Biochemist: The target is human Protein Hikeshi (HIKESHI): MFGCLVAGRLVQTAAQQVAEDKFVFDLPDYESINHVVVFMLGTIPFPEGMGGSVYFSYPDSNGMPVWQLLGFVTNGKPSAIFKISGLKSGEGSQHPFGAMNIVRTPSVAQIGISVELLDSMAQQTPVGNAAVSSVDSFTQFTQKMLDNFYNFASSFAVSQAQMTPSPSEMFIPANVVLKWYENFQRRLAQNPLFW

The starting minibinder is: SPIQEEFEKLMERAEYHFEFAEKYYELGDKEYALLYFEFAARIFRKAAQLAKKNNDPESYKEAIEYAEEAQKYAEEIQKELEK

The predicted pose of the binder on its target:
Amino acid sequence: MFGCLVAGRLVQTAAQQVAEDKFVFDLPDYESINHVVVFMLGTIPFPEGMGGSVYFSYPDSNGMPVWQLLGFVTNGKPSAIFKISGLKSGEGSQHPFGAMNIVRTPSVAQIGISVELLDSMAQQTPVGNAAVSSVDSFTQFTQKMLDNFYNFASSFAVSQAQMTPSPSEMFIPANVVLKWYENFQRRLAQNPLFW
Amino acid sequence: SPIQEEFEKLMERAEYHFEFAEKYYELGDKEYALLYFEFAARIFRKAAQLAKKNNDPESYKEAIEYAEEAQKYAEEIQKELEK
Repeated sequence: MFGCLVAGRLVQTAAQQVAEDKFVFDLPDYESINHVVVFMLGTIPFPEGMGGSVYFSYPDSNGMPVWQLLGFVTNGKPSAIFKISGLKSGEGSQHPFGAMNIVRTPSVAQIGISVELLDSMAQQTPVGNAAVSSVDSFTQFTQKMLDNFYNFASSFAVSQAQMTPSPSEMFIPANVVLKWYENFQRRLAQNPLFW
Repeated sequence: SPIQEEFEKLMERAEYHFEFAEKYYELGDKEYALLYFEFAARIFRKAAQLAKKNNDPESYKEAIEYAEEAQKYAEEIQKELEK
């Protein structure tokens, strides 16, 4: 099955199945979202000759859905990151979800996944402005994660003069966290894909 | 003519996929580059079959050459991914 991840939110793994071959994730407060990750969960591949077309849908000023093809997931490409922050002014794509009468609220967008033949997927052209560099995206996400971890861990550092030691408590010297951060950052800069 | 217009639409769609494959290859996403080169080859072959049915050997040759180029790139990337 499928998962959908937005930075700073819980991963979604329970897509709404709106047809045998169609799955939807709701994205509340979508205007605050810049990127979305769509991925295949677990061990069940697509049937041979099939894959998933991935769409982003948002309500227009009249509340009507506008669907845009982001790209695809396949057995050979089981996860992808899509940029959605600039899509609300894009042209609509041909899509298979309009006949489903999907009801939505004005602030909620959707990610739609349609399981299709590869031949059918090939006849579709994704919007170009949803493409992101996988290397640049992983590097940026990893850098933000490392900055967040360093700032978090550093907020617990105490000087020896301020310690109230307890036999059951353990402390991490702040310089160990810094050394780990600098080493990991250096390795990532040398090879963004080492992780 | 309607047949020529369909051929040109197929070629344009395949060229879009080909360019998208090149973009993803430059961005370091070899899996997407492979996928889009394979899609380009599929659509170029569809265009070639249309040209063949329309007895247009120049368009047939053009579409087949692009399909083979896309396939060659896909095969090269597949080998890179298997290593």

Structural biologist: All structures and binding outcomes here come from computed models of the complex, not from measurements.

Biochemist: What comes of changing binder lysine 30 to proline and glutamine 49 to glutamate?

Structural biologist: The pair is predicted to be damaging, so the starting design remains our template, the best design so far. Neither position steadily touches the target, but neighbouring binder Glu31 loses contact with target Lys77. Proline may disturb the second helix, though its effect isn't isolated.

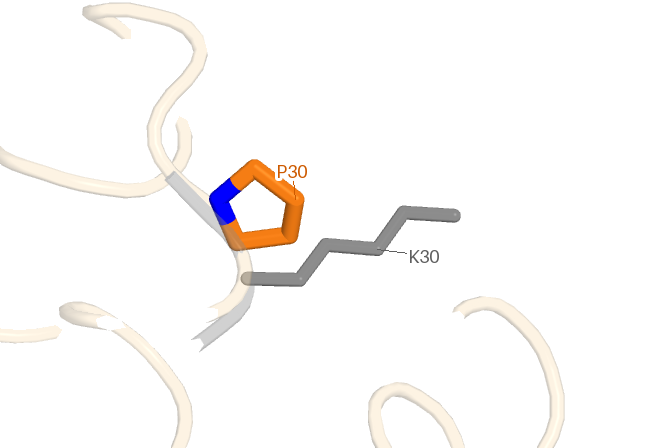
Lysine 30 to proline, old side chain gray and new orange, with no target residue (otherwise blue) near enough to draw. These views use one predicted model apiece and draw its polar contacts as dashes; the discussion ignores those that don't recur across predictions.

Biochemist: And phenylalanine 20 to tryptophan with glutamate 26 to aspartate?

Structural biologist: These are predicted to be tolerated, without gain, and aren't kept. The larger ring keeps target Gly128 and trades Pro126 for Ala131, while position 26 stays off the interface. Gains and losses elsewhere may cancel.

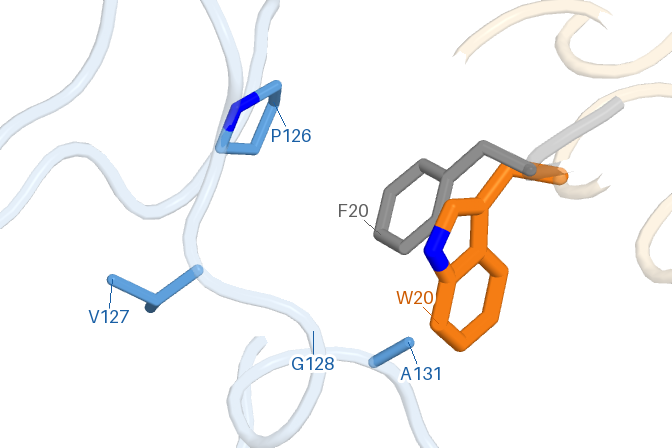
Phenylalanine 20 to tryptophan beside target Pro126, Gly128 and Ala131.

Biochemist: What about tyrosine 16 to histidine and leucine 27 to methionine?

Structural biologist: The prediction is neutral, so the template stands. Binder His16 still rests against target Thr125 but lacks tyrosine's hydrogen bond to the Pro126 backbone. Binder Met27 gives up a backbone hydrogen bond to target Ser133 and adds contact with Val132, perhaps compensating.

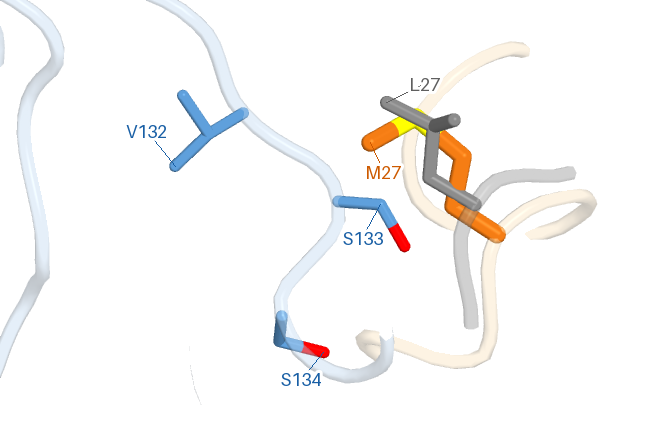
Leucine 27 to methionine beside target Val132, Ser133 and Ser134.

Biochemist: How does lysine 23 to leucine fare with glutamine 49 to glutamate?

Structural biologist: This trial is predicted to be damaging, and both are dropped. Binder Leu23 grazes target Ala131, where lysine had no lasting contact, and position 49 still has no partner. The contacts don't explain the decline.

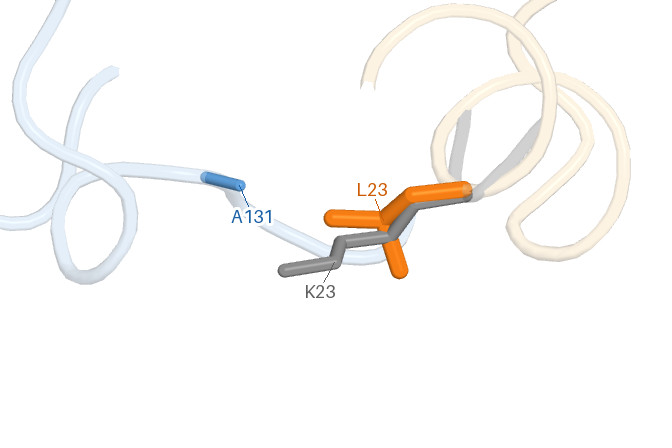
Lysine 23 to leucine beside target Ala131.

Biochemist: And leucine 27 to alanine with arginine 42 to asparagine?

Structural biologist: Together they are predicted to be slightly advantageous and enter the template. Binder Ala27 loses leucine's contacts with target Ser133 and only brushes Ser134 and Val135. On the second helix, binder Asn42 replaces the salt bridge to target Asp119 with a hydrogen bond and also meets Ala122. Either substitution could be responsible.

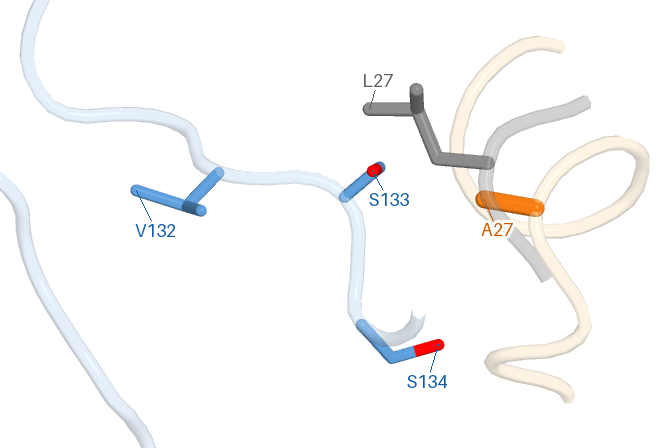
Leucine 27 to alanine beside target Val132, Ser133 and Ser134.

Biochemist: What does reverting asparagine 42 to arginine do alone?

Structural biologist: It is predicted to be damaging, so Asn42 stays. Arginine regains the salt bridge with target Asp119 but loses Ala122. Elsewhere, binder Tyr36 leaves target Pro126, and binder Glu31 approaches the like-charged target Asp147. A shifted fit and charge repulsion may outweigh the restored bridge.

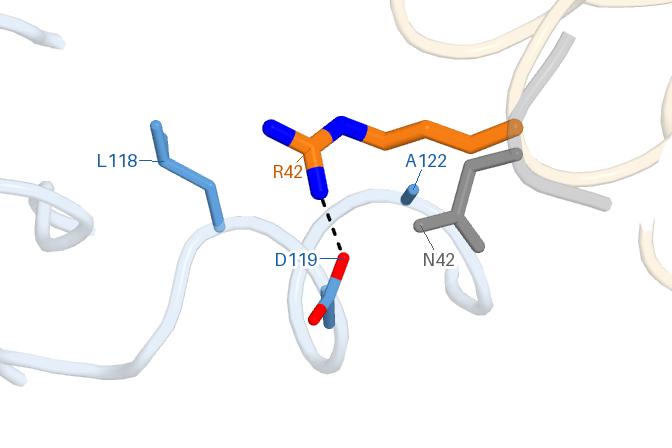
Asparagine 42 to arginine beside target Leu118, Asp119 and Ala122.

Biochemist: How about tyrosine 16 to tryptophan?

Structural biologist: That substitution is predicted to be severely damaging and is discarded. On the binder's first helix, Tyr16 lies against target Thr125 and hydrogen-bonds to the backbone of Pro126 and Gly128. With tryptophan, the binder cannot be placed reliably. Losing the hydroxyl while adding bulk may be too much for this template.

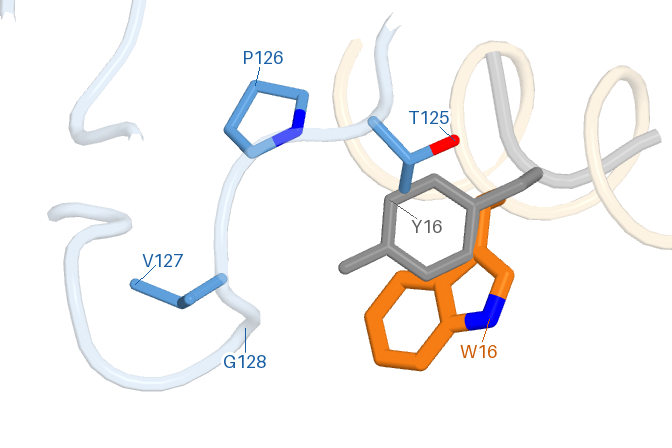
Tyrosine 16 to tryptophan beside target Thr125, Pro126 and Gly128.

Biochemist: And tyrosine 16 to tryptophan together with phenylalanine 20 to tryptophan?

Structural biologist: The predicted effect is again severely damaging, leaving the template unchanged. Binder Phe20 covers target Pro126, Gly128 and Ala131, but with both tryptophans the docking is too uncertain to assign new contacts.

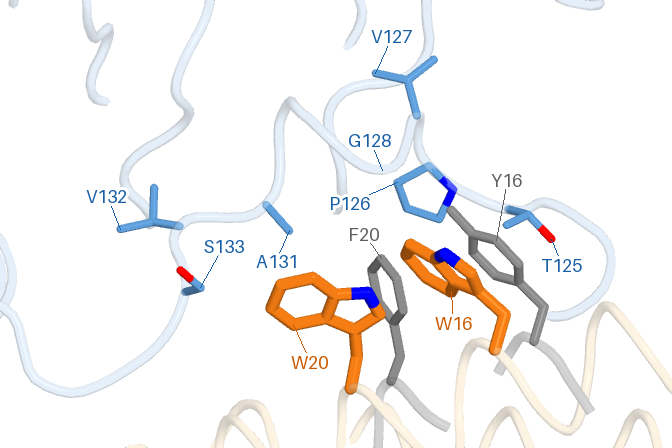
Tyrosine 16 to tryptophan and phenylalanine 20 to tryptophan beside target Thr125, Pro126, Gly128 and Ala131.

Biochemist: What of asparagine 42 to arginine, isoleucine 43 to valine, glutamine 49 to glutamate and isoleucine 64 to lysine?

Structural biologist: The set is predicted to be slightly advantageous, and all four carry forward. Binder Arg42 now forms the salt bridge to target Asp119 while lying against Leu118 and Ala122. Binder Val43 keeps target Ala122 but releases Gln123, and positions 49 and 64 have no steady partners. The smaller valine might let arginine settle better, although nothing isolates that.

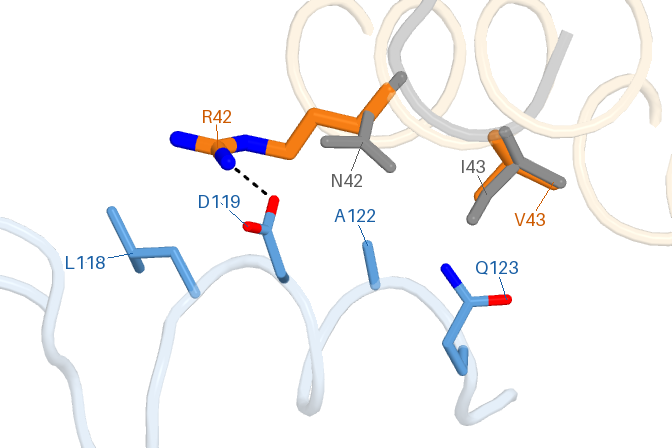
Asparagine 42 to arginine and isoleucine 43 to valine beside target Leu118, Asp119, Ala122 and Gln123.

Biochemist: What follows from tyrosine 24 to leucine, glycine 28 to asparagine and phenylalanine 39 to tyrosine?

Structural biologist: They are predicted to be severely damaging, so none is kept. In the template, binder Tyr24 hydrogen-bonds to the backbone of target Ala131, and binder Phe39 nestles among target Phe72, Leu118, Met121 and Ala122. The variant has no dependable placement. A hydroxyl may suit that nonpolar patch poorly, but losing Tyr24 or the binder's flexible, noncontacting loop glycine could also matter.

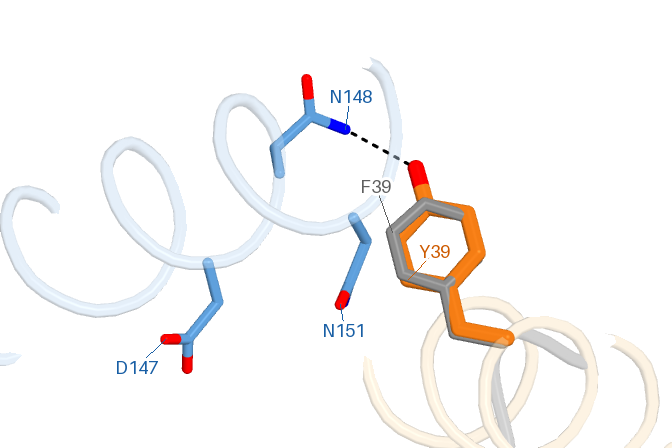
Phenylalanine 39 to tyrosine, with the old binder overlaid on the new pose, beside target Asp147, Asn148 and Asn151.

Biochemist: And valine 43 to isoleucine with lysine 64 to isoleucine?

Structural biologist: Reverting these is predicted to be damaging, and the template holds. Either residue at 43 touches target Ala122, and position 64, on the third helix, stays off the interface. Binder Arg42 loses its own contact with Ala122, however, which fits crowding by isoleucine, though other contacts shift too.

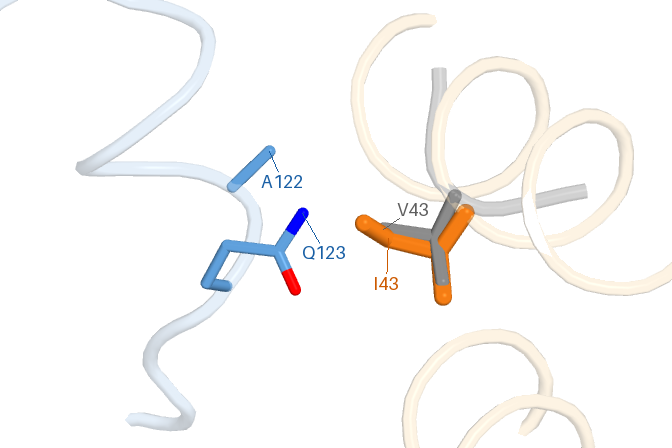
Valine 43 to isoleucine beside target Ala122 and Gln123.

Biochemist: What about tyrosine 16 to tryptophan, phenylalanine 20 to tryptophan and alanine 27 to tryptophan?

Structural biologist: This combination is predicted to be advantageous and becomes the template. Binder Trp16 forfeits tyrosine's hydrogen bonds but lies on target Thr125 and Pro126, while position 20 moves from target Pro126 to Gly128 and Ala131. Where binder Ala27 met only target Val135, Trp27 spans Ala131, Val132 and Ser133, and its backbone hydrogen-bonds to Ser134. It may anchor the other two rings, but the template has also changed since their earlier trial, so it can't take sole credit.

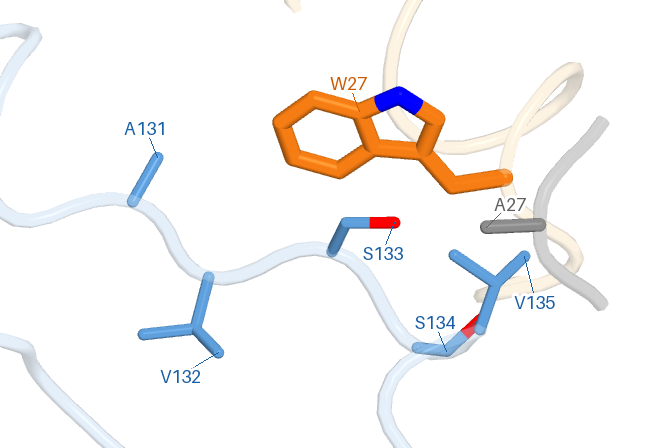
Alanine 27 to tryptophan beside target Ala131 through Val135.

Biochemist: How do lysine 23 to arginine, glutamate 26 to aspartate and lysine 64 to isoleucine fare?

Structural biologist: All three together are predicted to be tolerated, with no benefit, and aren't adopted. None of these positions steadily engages the target before or after.

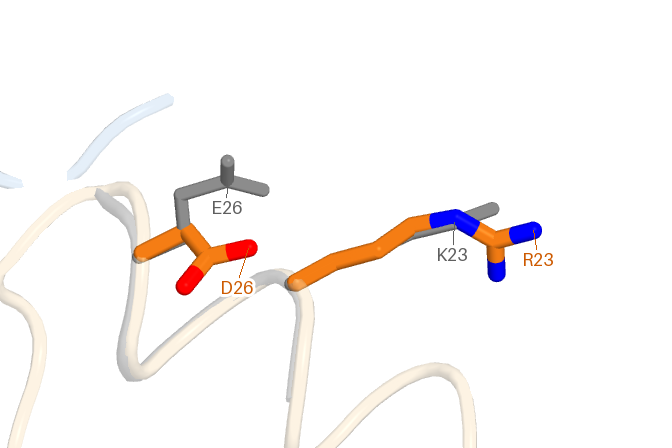
Lysine 23 to arginine and glutamate 26 to aspartate, with no target residue near enough to draw.

Biochemist: And lysine 23 to arginine, lysine 30 to glutamate and lysine 64 to isoleucine?

Structural biologist: A slightly damaging effect is predicted, so the template stays. These positions still lack steady contacts, leaving no direct explanation. The charge reversal at 30 is one possibility.

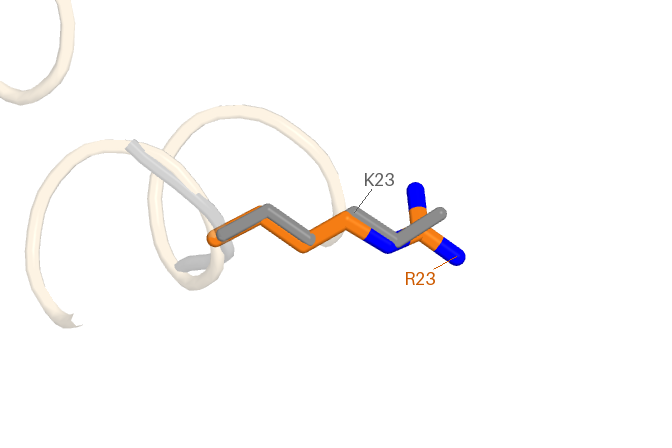
Lysine 23 to arginine, with no target residue near enough to draw.

Biochemist: Which design is best overall?

Structural biologist: The template with the three tryptophans, whose interface is confidently modelled and predicted to be far better than the starting one: SPIQEEFEKLMERAEWHFEWAEKYYEWGDKEYALLYFEFAARVFRKAAELAKKNNDPESYKEAKEYAEEAQKYAEEIQKELEK

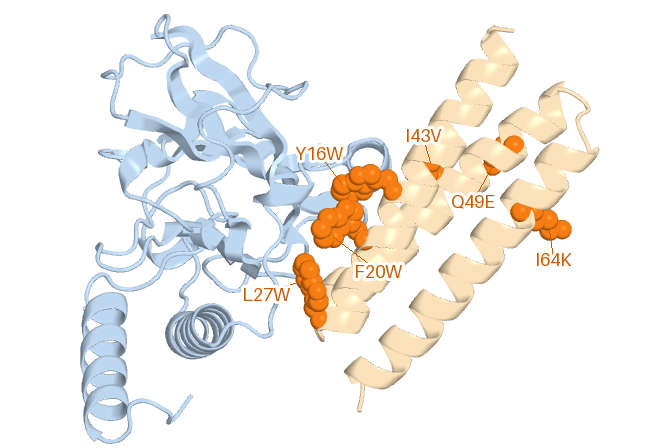
The final complex, target pale blue and binder pale orange, with side chains that differ from the start as orange spheres.

Biochemist: What does this target want from a binder?

Structural biologist: The predictions favor large aromatics at binder positions 16, 20 and 27, introduced together, along the target loop from Thr125 to Ser134. Nearby, polar binder Arg13 and His17 hydrogen-bond to the target backbone from Ala122 to Gln124. Aromatic and nonpolar binder Tyr32, Leu35, Tyr36 and Phe39 gather around target Phe72. Salt bridges join binder Asp29 to target Lys77 and binder Arg42 to target Asp119, with that arginine apparently preferring a small neighbour such as Val43.

They disfavor tryptophan at 16 without its accompanying substitutions, and replacing Tyr24, Gly28 and Phe39 together. Proline or glutamate at binder position 30 is also suspect, though neither is tested alone, and substitutions confined to positions off the interface bring no predicted gain.